# Mutating an antibody Fv against a single-stranded DNA-binding protein

The target is the single-stranded DNA-binding protein of *Actinoalloteichus*.

Target sequence: MNETTITIMGNLISGVRFRRSPEGVAAASFRLSSTERRYDRDRGHWVNGDRLFVTVRCWRTLAEHTIAVLEKGDPVIVHGRLQTREYAVDGQRRHCTELTASAIGPDLTRCRAAPERHGARASEQQAGGETAAEPVLAVAT

Starting Fv, numbered sequentially along each chain: VH: EVQLVESGGGLVQPGGSLRLSCAASGFVKYVKGDTWVRQAPGKGLEWVSYIRWVNGATYYADSVKGRFTISRDNSKNTLYLQMNSLRAEDTAVYYCARMWPTEDDEYNVVWGQGTLVTVSS VL: DIQMTQSPSSLSASVGDRVTITCQASQDIYKVVNWYQQKPGKAPKLLIYDASYLQTGVPSRFSGSGSGTDFTFTISSLQPEDIATYYCQQDLYYPYTFGQGTKVEIK

The predicted pose of the binder on its target:
């Protein structure tokens, strides 16, 4: 009931950390940086402004797609629920700003991307085994 | 385990061409991409090129852009570097590297042992 | 292009000494810096990724810290097998760039 829902446009500033629970639940996380841009009239061009840093978390199918697709530096749009998570490190209380993502997408203002839609028809699986020139990576369940 | 073996190095005259190969063995999940890095004799490391796994996008150092082409043949699990219009400053040991995350590390990399390219008249 | 400037270019220290190498980026790269070790005639070996994460299997005497533009690599107690050249590298923005290297020798 008092959830903070936000949308952030930014870049990955870490690799994607990926884990699978014993029950098979996929989880992924990464660091996201968003830098505001403002026009500097004295210089006649855009310059960097304030920054926002968050840890993005995602689960299940979104986590599997995140580890498969994204890497350091990628420009993304992330929508989700913002919260502070508290934890202990060496007996010291720490906190971090976390974004539990419900959607993650490439920021097409800053890159090109072609979605690969899942749920393709069975006929696309019929012949010859492997798809595409890229190695086939088996995802363990 | 992942192992990488480079081949195709040798002596070539300026303006010539050479194709390097990097044969990969072993399987890893979620490969991020493959890289060529070179090291001129007695000098430091220089990034040359990268090919992204998921979409095959390619990136090059300015010093080689337009002359070198990175590619991958997945049926042979082999990475290539086509080097054209070679110059004396391209003389180096060329390494290939493969990058992927593991359960323990967000970033892991394995390197080949290198192949020497000498560009000399 | 992001310039990575290492200091010092070489150093000589005794076994057991604390060794510190610094690396400065020409612009903010957050924590996206890796540290490599290279022994003569060998391929580079990753020791530390993303400024401070010790690669699995790397001895705990190696460490890294820093963020933004200033980064530090430390060997807490130098061992004979640590004779090598060490490189910092950023892998956030293309082109990826290495520092010029720091040669570490035993006195």

All structures and binding outcomes here are computed predictions, and none comes from an experiment.

## Round 1

The starting design, which serves as the first reference, receives heavy-chain W53R + V54A + light-chain Y96W. Of the original residues, only V54 has a steady contact, lying against target V69.

Predicted binding is essentially unchanged, and the reference stays. A54 still reaches V69, while R53 and W96 find no lasting partner. A small side chain appears sufficient at position 54.

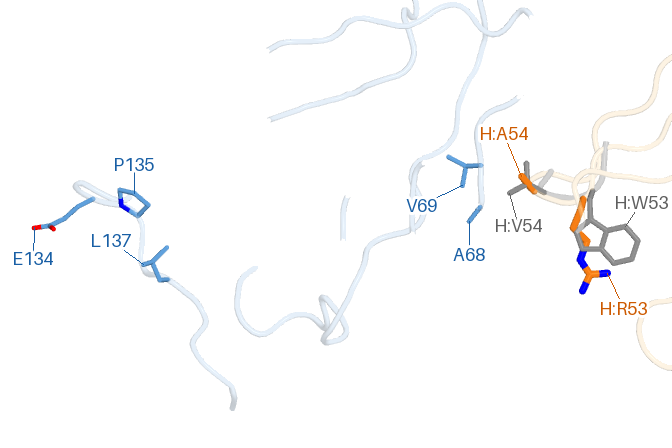
Heavy-chain V54A + W53R with target A68, V69 and L137, with old side chains in gray, new ones in orange and target residues in blue. Dashes in these pictures mark polar contacts in a single prediction; the description keeps to bonds found in a majority of the models.

## Round 2

Heavy-chain Y50E + light-chain Y30L replaces two interface tyrosines. Y50, in CDR-H2, rests on target E71 and hydrogen-bonds to it. Y30, in CDR-L1, covers target I13, S33 and F53 and hydrogen-bonds to S33.

The result is a large predicted loss, with no reliable binding pose. Repulsion between E50 and target E71 is a plausible cause, although the mutations are not tested separately.

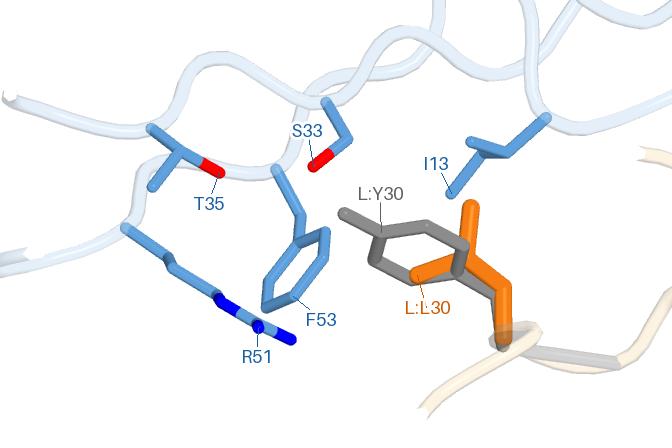
Light-chain Y30L, laid onto the reference pose, with target I13, S33 and F53.

## Round 3

Heavy-chain Y30G + P101S + E106T alters CDR-H1 and CDR-H3. Y30 contacts target F18, I67 and A68, P101 also meets I67, and E106 forms a salt bridge with target R17.

The variant comes out far behind in the prediction and cannot be placed with confidence. Removing hydrophobic cover and a charge pair together probably leaves these loops too little grip.

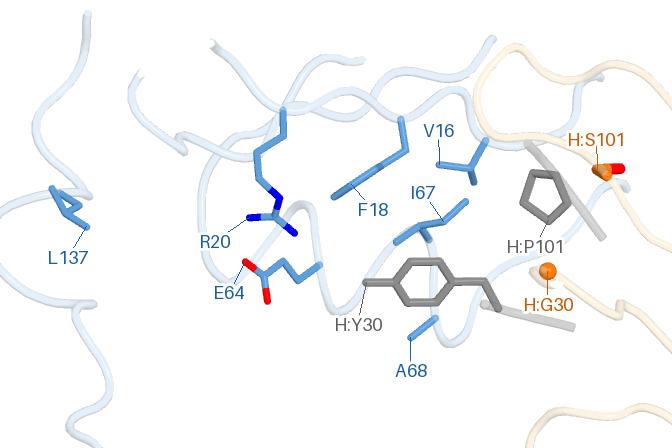
Heavy-chain Y30G + P101S with target F18, I67 and A68.

## Round 4

The mutations are heavy-chain K32Y + N55I + light-chain Y30L. K32 hydrogen-bonds to the target backbone at I67 and L70, N55 has no steady partner, and Y30 lies on target I13, S33 and F53.

The variant is level with the reference by the score and is not kept. In a shifted pose, Y32 bonds to the backbone of target V16 and leans on E71, while heavy-chain Y107 meets target K72. L30 contacts target I13, R51 and F53 but lacks the S33 hydrogen bond. The new contacts may offset those lost.

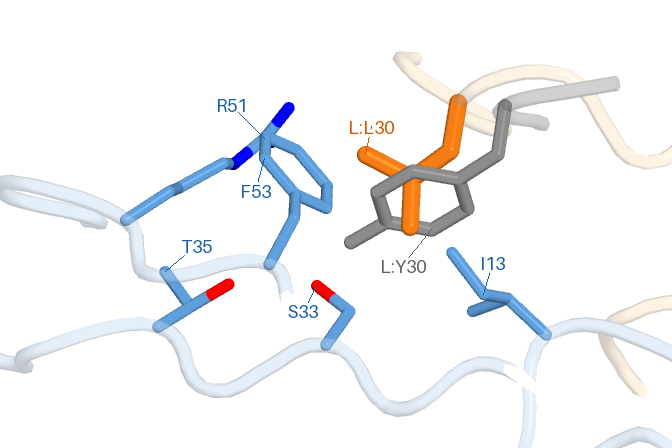
Light-chain Y30L with target I13, S33, R51 and F53.

## Round 5

Heavy-chain Y30N + V54L + P101L changes residues facing nonpolar target surface: Y30 at F18, I67 and A68, V54 at V69, and P101 at I67.

The combination is predicted to destabilize the complex severely, and no dependable pose emerges. Polar asparagine may suit this surface poorly, or the larger leucines may crowd it.

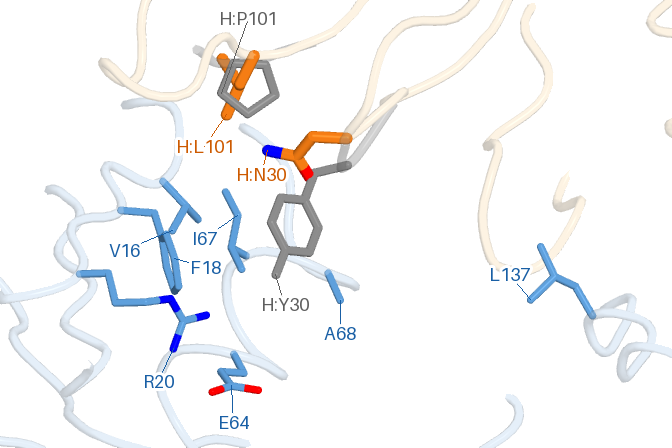
Heavy-chain Y30N + P101L with target F18, I67 and A68.

## Round 6

Heavy-chain Y50H + N55D falls within CDR-H2, where Y50 engages target E71 and N55 makes no steady contact.

The pair is predicted to weaken binding. H50 only grazes E71, and D55 only grazes target R112. Heavy-chain R52 loses its bond to the target V69 backbone and its packing against E71, and heavy-chain Y30 leaves target F18. Heavy-chain K32 and Y107 gain contacts with target E71 and K72, respectively. Histidine may be too short to do the tyrosine's job, though D55 could also contribute.

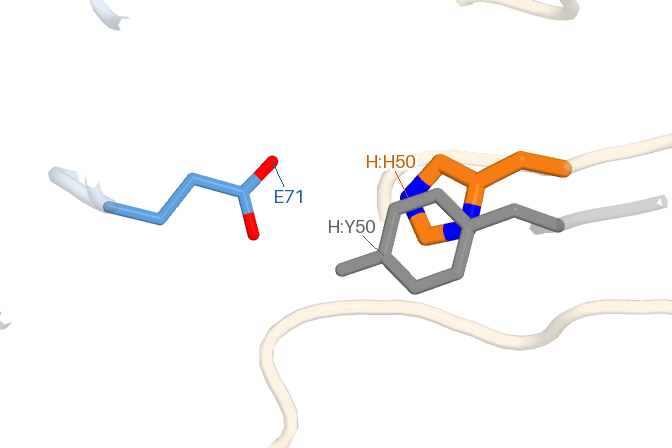
Heavy-chain Y50H with target E71.

## Round 7

Heavy-chain G56Y + light-chain D91K enlarges a residue with no steady contact and reverses a charge in CDR-L3, where D91 forms a salt bridge with target K72.

This variant is inferior by the score. Y56 finds no partner, K91 scarcely reaches K72, and heavy-chain E106 loses its packing against target R17, although heavy-chain Y107 now meets K72. Replacing an attractive charge pair with neighboring lysines is the likely cost.

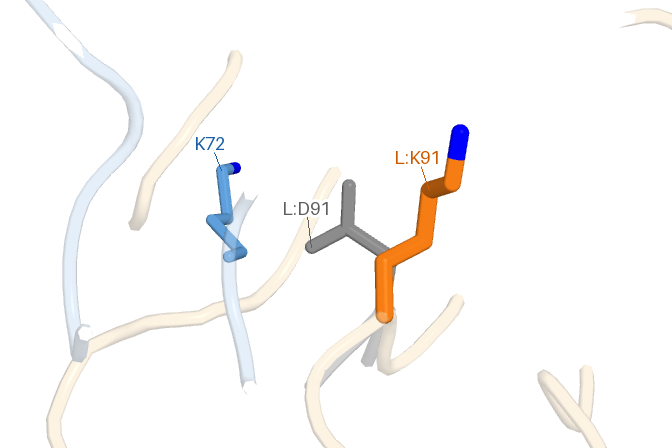
Light-chain D91K with target K72.

## Round 8

Heavy-chain F27L + N55D changes residues in CDR-H1 and CDR-H2, neither of which touches the target consistently.

A large predicted loss follows. The Fv adopts a different pose, yet neither new residue makes a steady contact, so direct contacts do not explain the result. F27 may support its loop's shape, or N55D, also present in round 6, may be unfavorable.

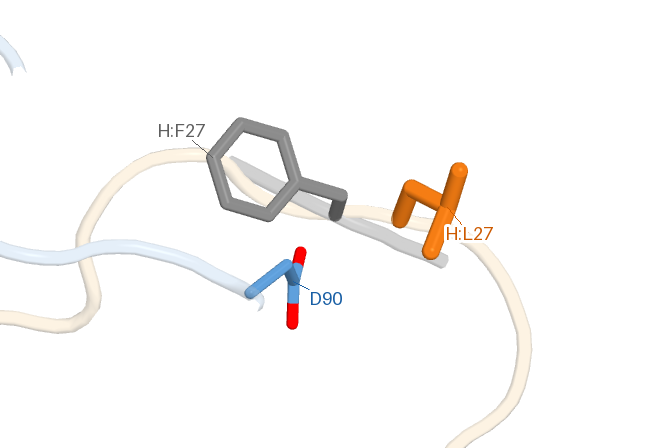
Heavy-chain F27L with target D90, the old binder laid onto the new pose.

## Round 9

The mutations are heavy-chain Y30L + V54I + light-chain Y94M. Y30 sits on target F18, I67 and A68, V54 touches target V69, and Y94 hydrogen-bonds to target E71.

The prediction shows neither gain nor loss, so the reference stands. The pose shifts, with L30 retaining I67 and A68, I54 retaining V69, and heavy-chain E103 reaching target R19. M94 has no steady contact. The Y94 bond seems dispensable, and leucine appears to preserve enough hydrophobic cover at heavy-chain position 30.

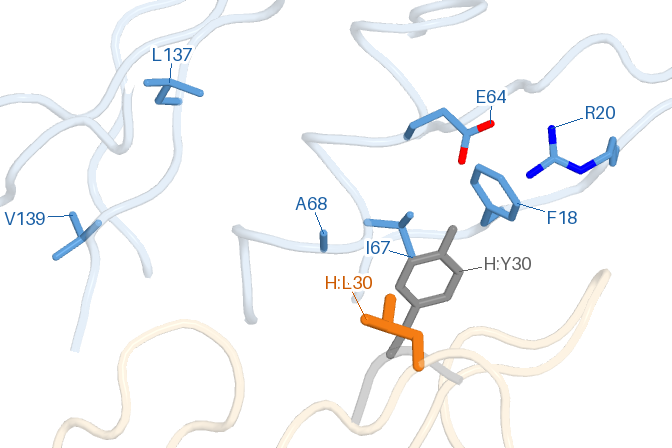
Heavy-chain Y30L with target F18, I67 and A68.

## Round 10

Heavy-chain Y30H + E106T replaces the ring over target F18, I67 and A68 and the acid paired with target R17.

The variant comes out about even in the prediction and is set aside. H30 brushes target E64, I67 and A68, and T106 loses contact. As the pose shifts, light-chain Y30, V32 and Y94 give up interactions, but heavy-chain K32 meets target E71, and heavy-chain E103 gains target F18 and a backbone hydrogen bond with R20. This rearrangement may compensate, and it suggests that E106T alone does not explain round 3.

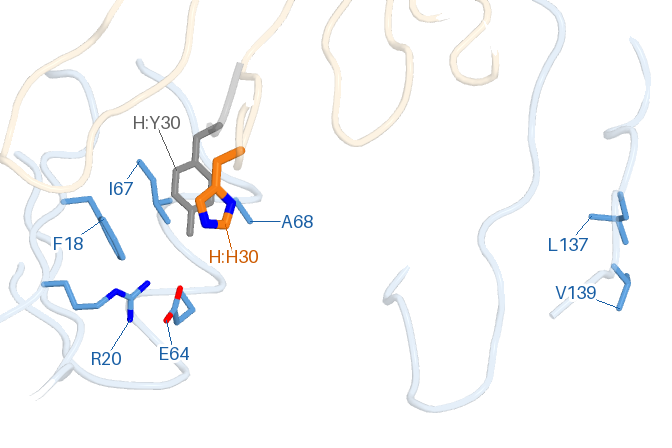
Heavy-chain Y30H with target F18, E64, I67 and A68.

## Round 11

Heavy-chain V54A + P101N + light-chain Y96W is applied to the starting design. V54 contacts target V69, P101 contacts target I67, and Y96 has no steady partner.

The set is predicted to strengthen binding and becomes the reference. N101 keeps the I67 contact and adds a hydrogen bond to the target V16 backbone, A54 stays on V69, and W96 remains unengaged. Heavy-chain K32, W53 and E103 gain contacts with target E71, L137 and R19, respectively. Heavy-chain Y30 loses target A68, and light-chain Y94 loses its bond to E71.

Asparagine's amide can donate a hydrogen bond where proline cannot, which may explain the gain. P101N is not isolated, however, because round 1 tests the other two mutations only alongside W53R.

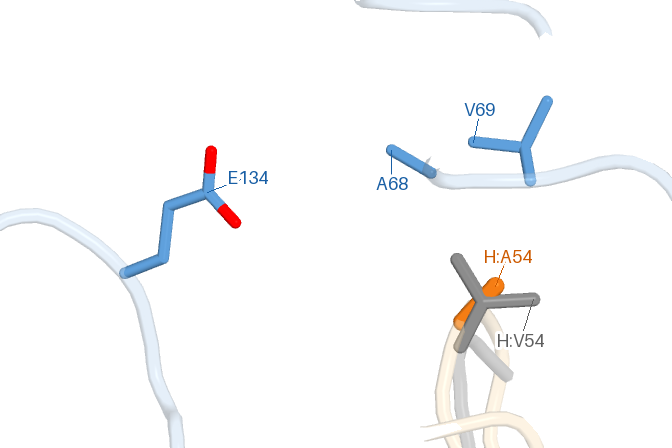
Heavy-chain V54A with target A68, V69 and E134.

## Round 12

The new reference receives heavy-chain F27Y + R52Y + light-chain D28G. F27 has no steady contact. R52 forms salt bridges with target E71 and D74 and bonds to the V69 backbone, while D28 pairs with target R51.

The variant is far inferior by the score and has no trustworthy pose. Neither tyrosine nor glycine can supply the missing charges, so lost salt bridges on both chains are a likely cause.

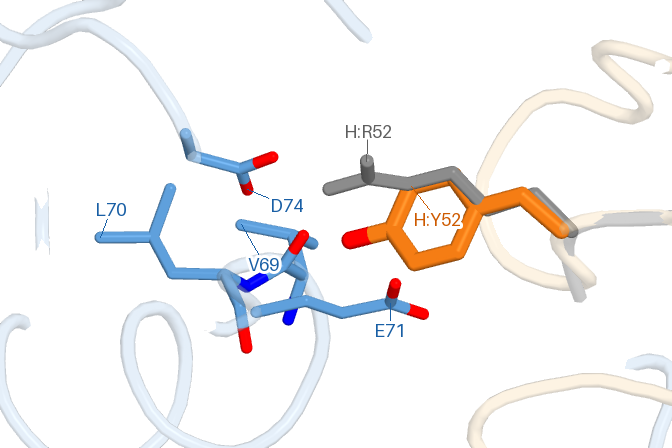
Heavy-chain R52Y, laid onto the reference pose, with target V69, E71 and D74.

## Round 13

Heavy-chain V31I + light-chain K31E changes the first CDR of each chain at a position without steady target contact.

Predicted binding stays about the same, and neither mutation is carried forward. E31 forms a salt bridge with target R31, and I31 remains unengaged. The pose shifts and heavy-chain W53 leaves target L137, which may offset the new charge pair.

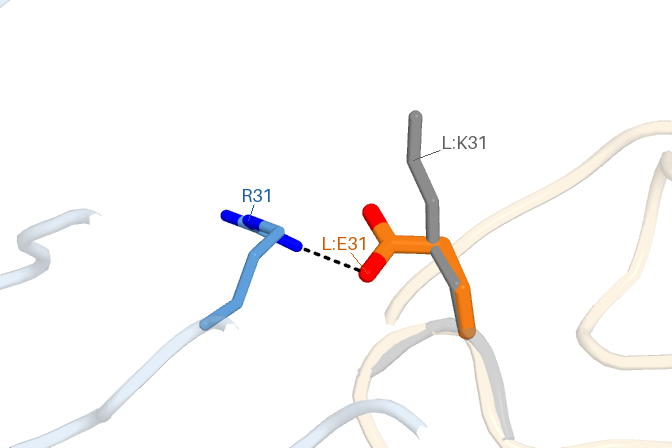
Light-chain K31E with target R31.

## Round 14

The mutations are heavy-chain Y107L + light-chain K31E. Y107, in CDR-H3, only skims target K72, and K31 has no steady partner.

The result is a predicted gain, and the variant becomes the reference. E31 again pairs with target R31, while L107 remains marginal at K72. In the shifted pose, heavy-chain E106 gains target V16, heavy-chain K32 loses its bonds to the target backbone, and heavy-chain W53 leaves target L137. The same salt bridge brings no net gain in round 13, so leucine may help CDR-H3 settle, but the contacts do not establish this.

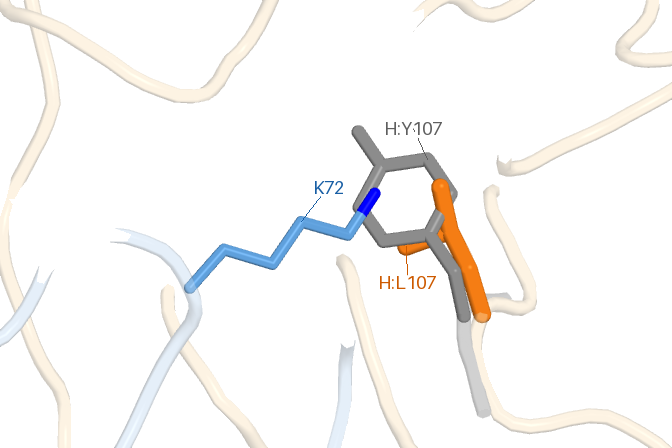
Heavy-chain Y107L with target K72.

## Final design and target preferences

The best design carries heavy-chain V54A + P101N + Y107L + light-chain K31E + Y96W. It comes out ahead of the start in the prediction, with a confidently modelled interface.

Final sequence: VH: EVQLVESGGGLVQPGGSLRLSCAASGFVKYVKGDTWVRQAPGKGLEWVSYIRWANGATYYADSVKGRFTISRDNSKNTLYLQMNSLRAEDTAVYYCARMWNTEDDELNVVWGQGTLVTVSS VL: DIQMTQSPSSLSASVGDRVTITCQASQDIYEVVNWYQQKPGKAPKLLIYDASYLQTGVPSRFSGSGSGTDFTFTISSLQPEDIATYYCQQDLYYPWTFGQGTKVEIK

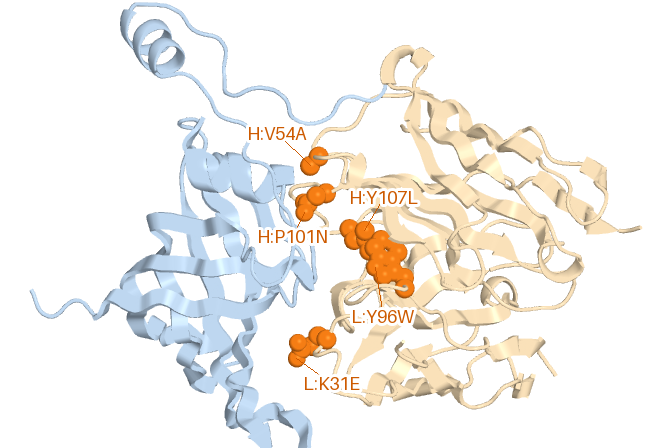
The final complex, with the target in pale blue, the binder in pale orange and side chains that differ from the start as orange spheres.

The predictions favor matched charges: acidic light-chain D28 and E31 facing target R51 and R31, light-chain D50 and D91 around target K72, and basic heavy-chain R52 against target E71 and D74, with heavy-chain Y50 hydrogen-bonding to E71. Heavy-chain E106 pairs with target R17 but appears replaceable in some settings.

They also favor sizeable hydrophobic side chains at heavy-chain position 30, over target F18 and I67, and at light-chain position 30, over target I13 and F53. Tyrosine is retained at both, and leucine is tolerated in some combinations. Alanine suffices at heavy-chain position 54, and asparagine at heavy-chain position 101 reaches the target backbone.

The changes to avoid, all inferred from combined mutations, are placing like charges beside target E71 or K72, removing the charges of heavy-chain R52 and light-chain D28, shrinking heavy-chain Y30 to glycine or asparagine while changing P101, and pairing heavy-chain N55D with Y50H or F27L.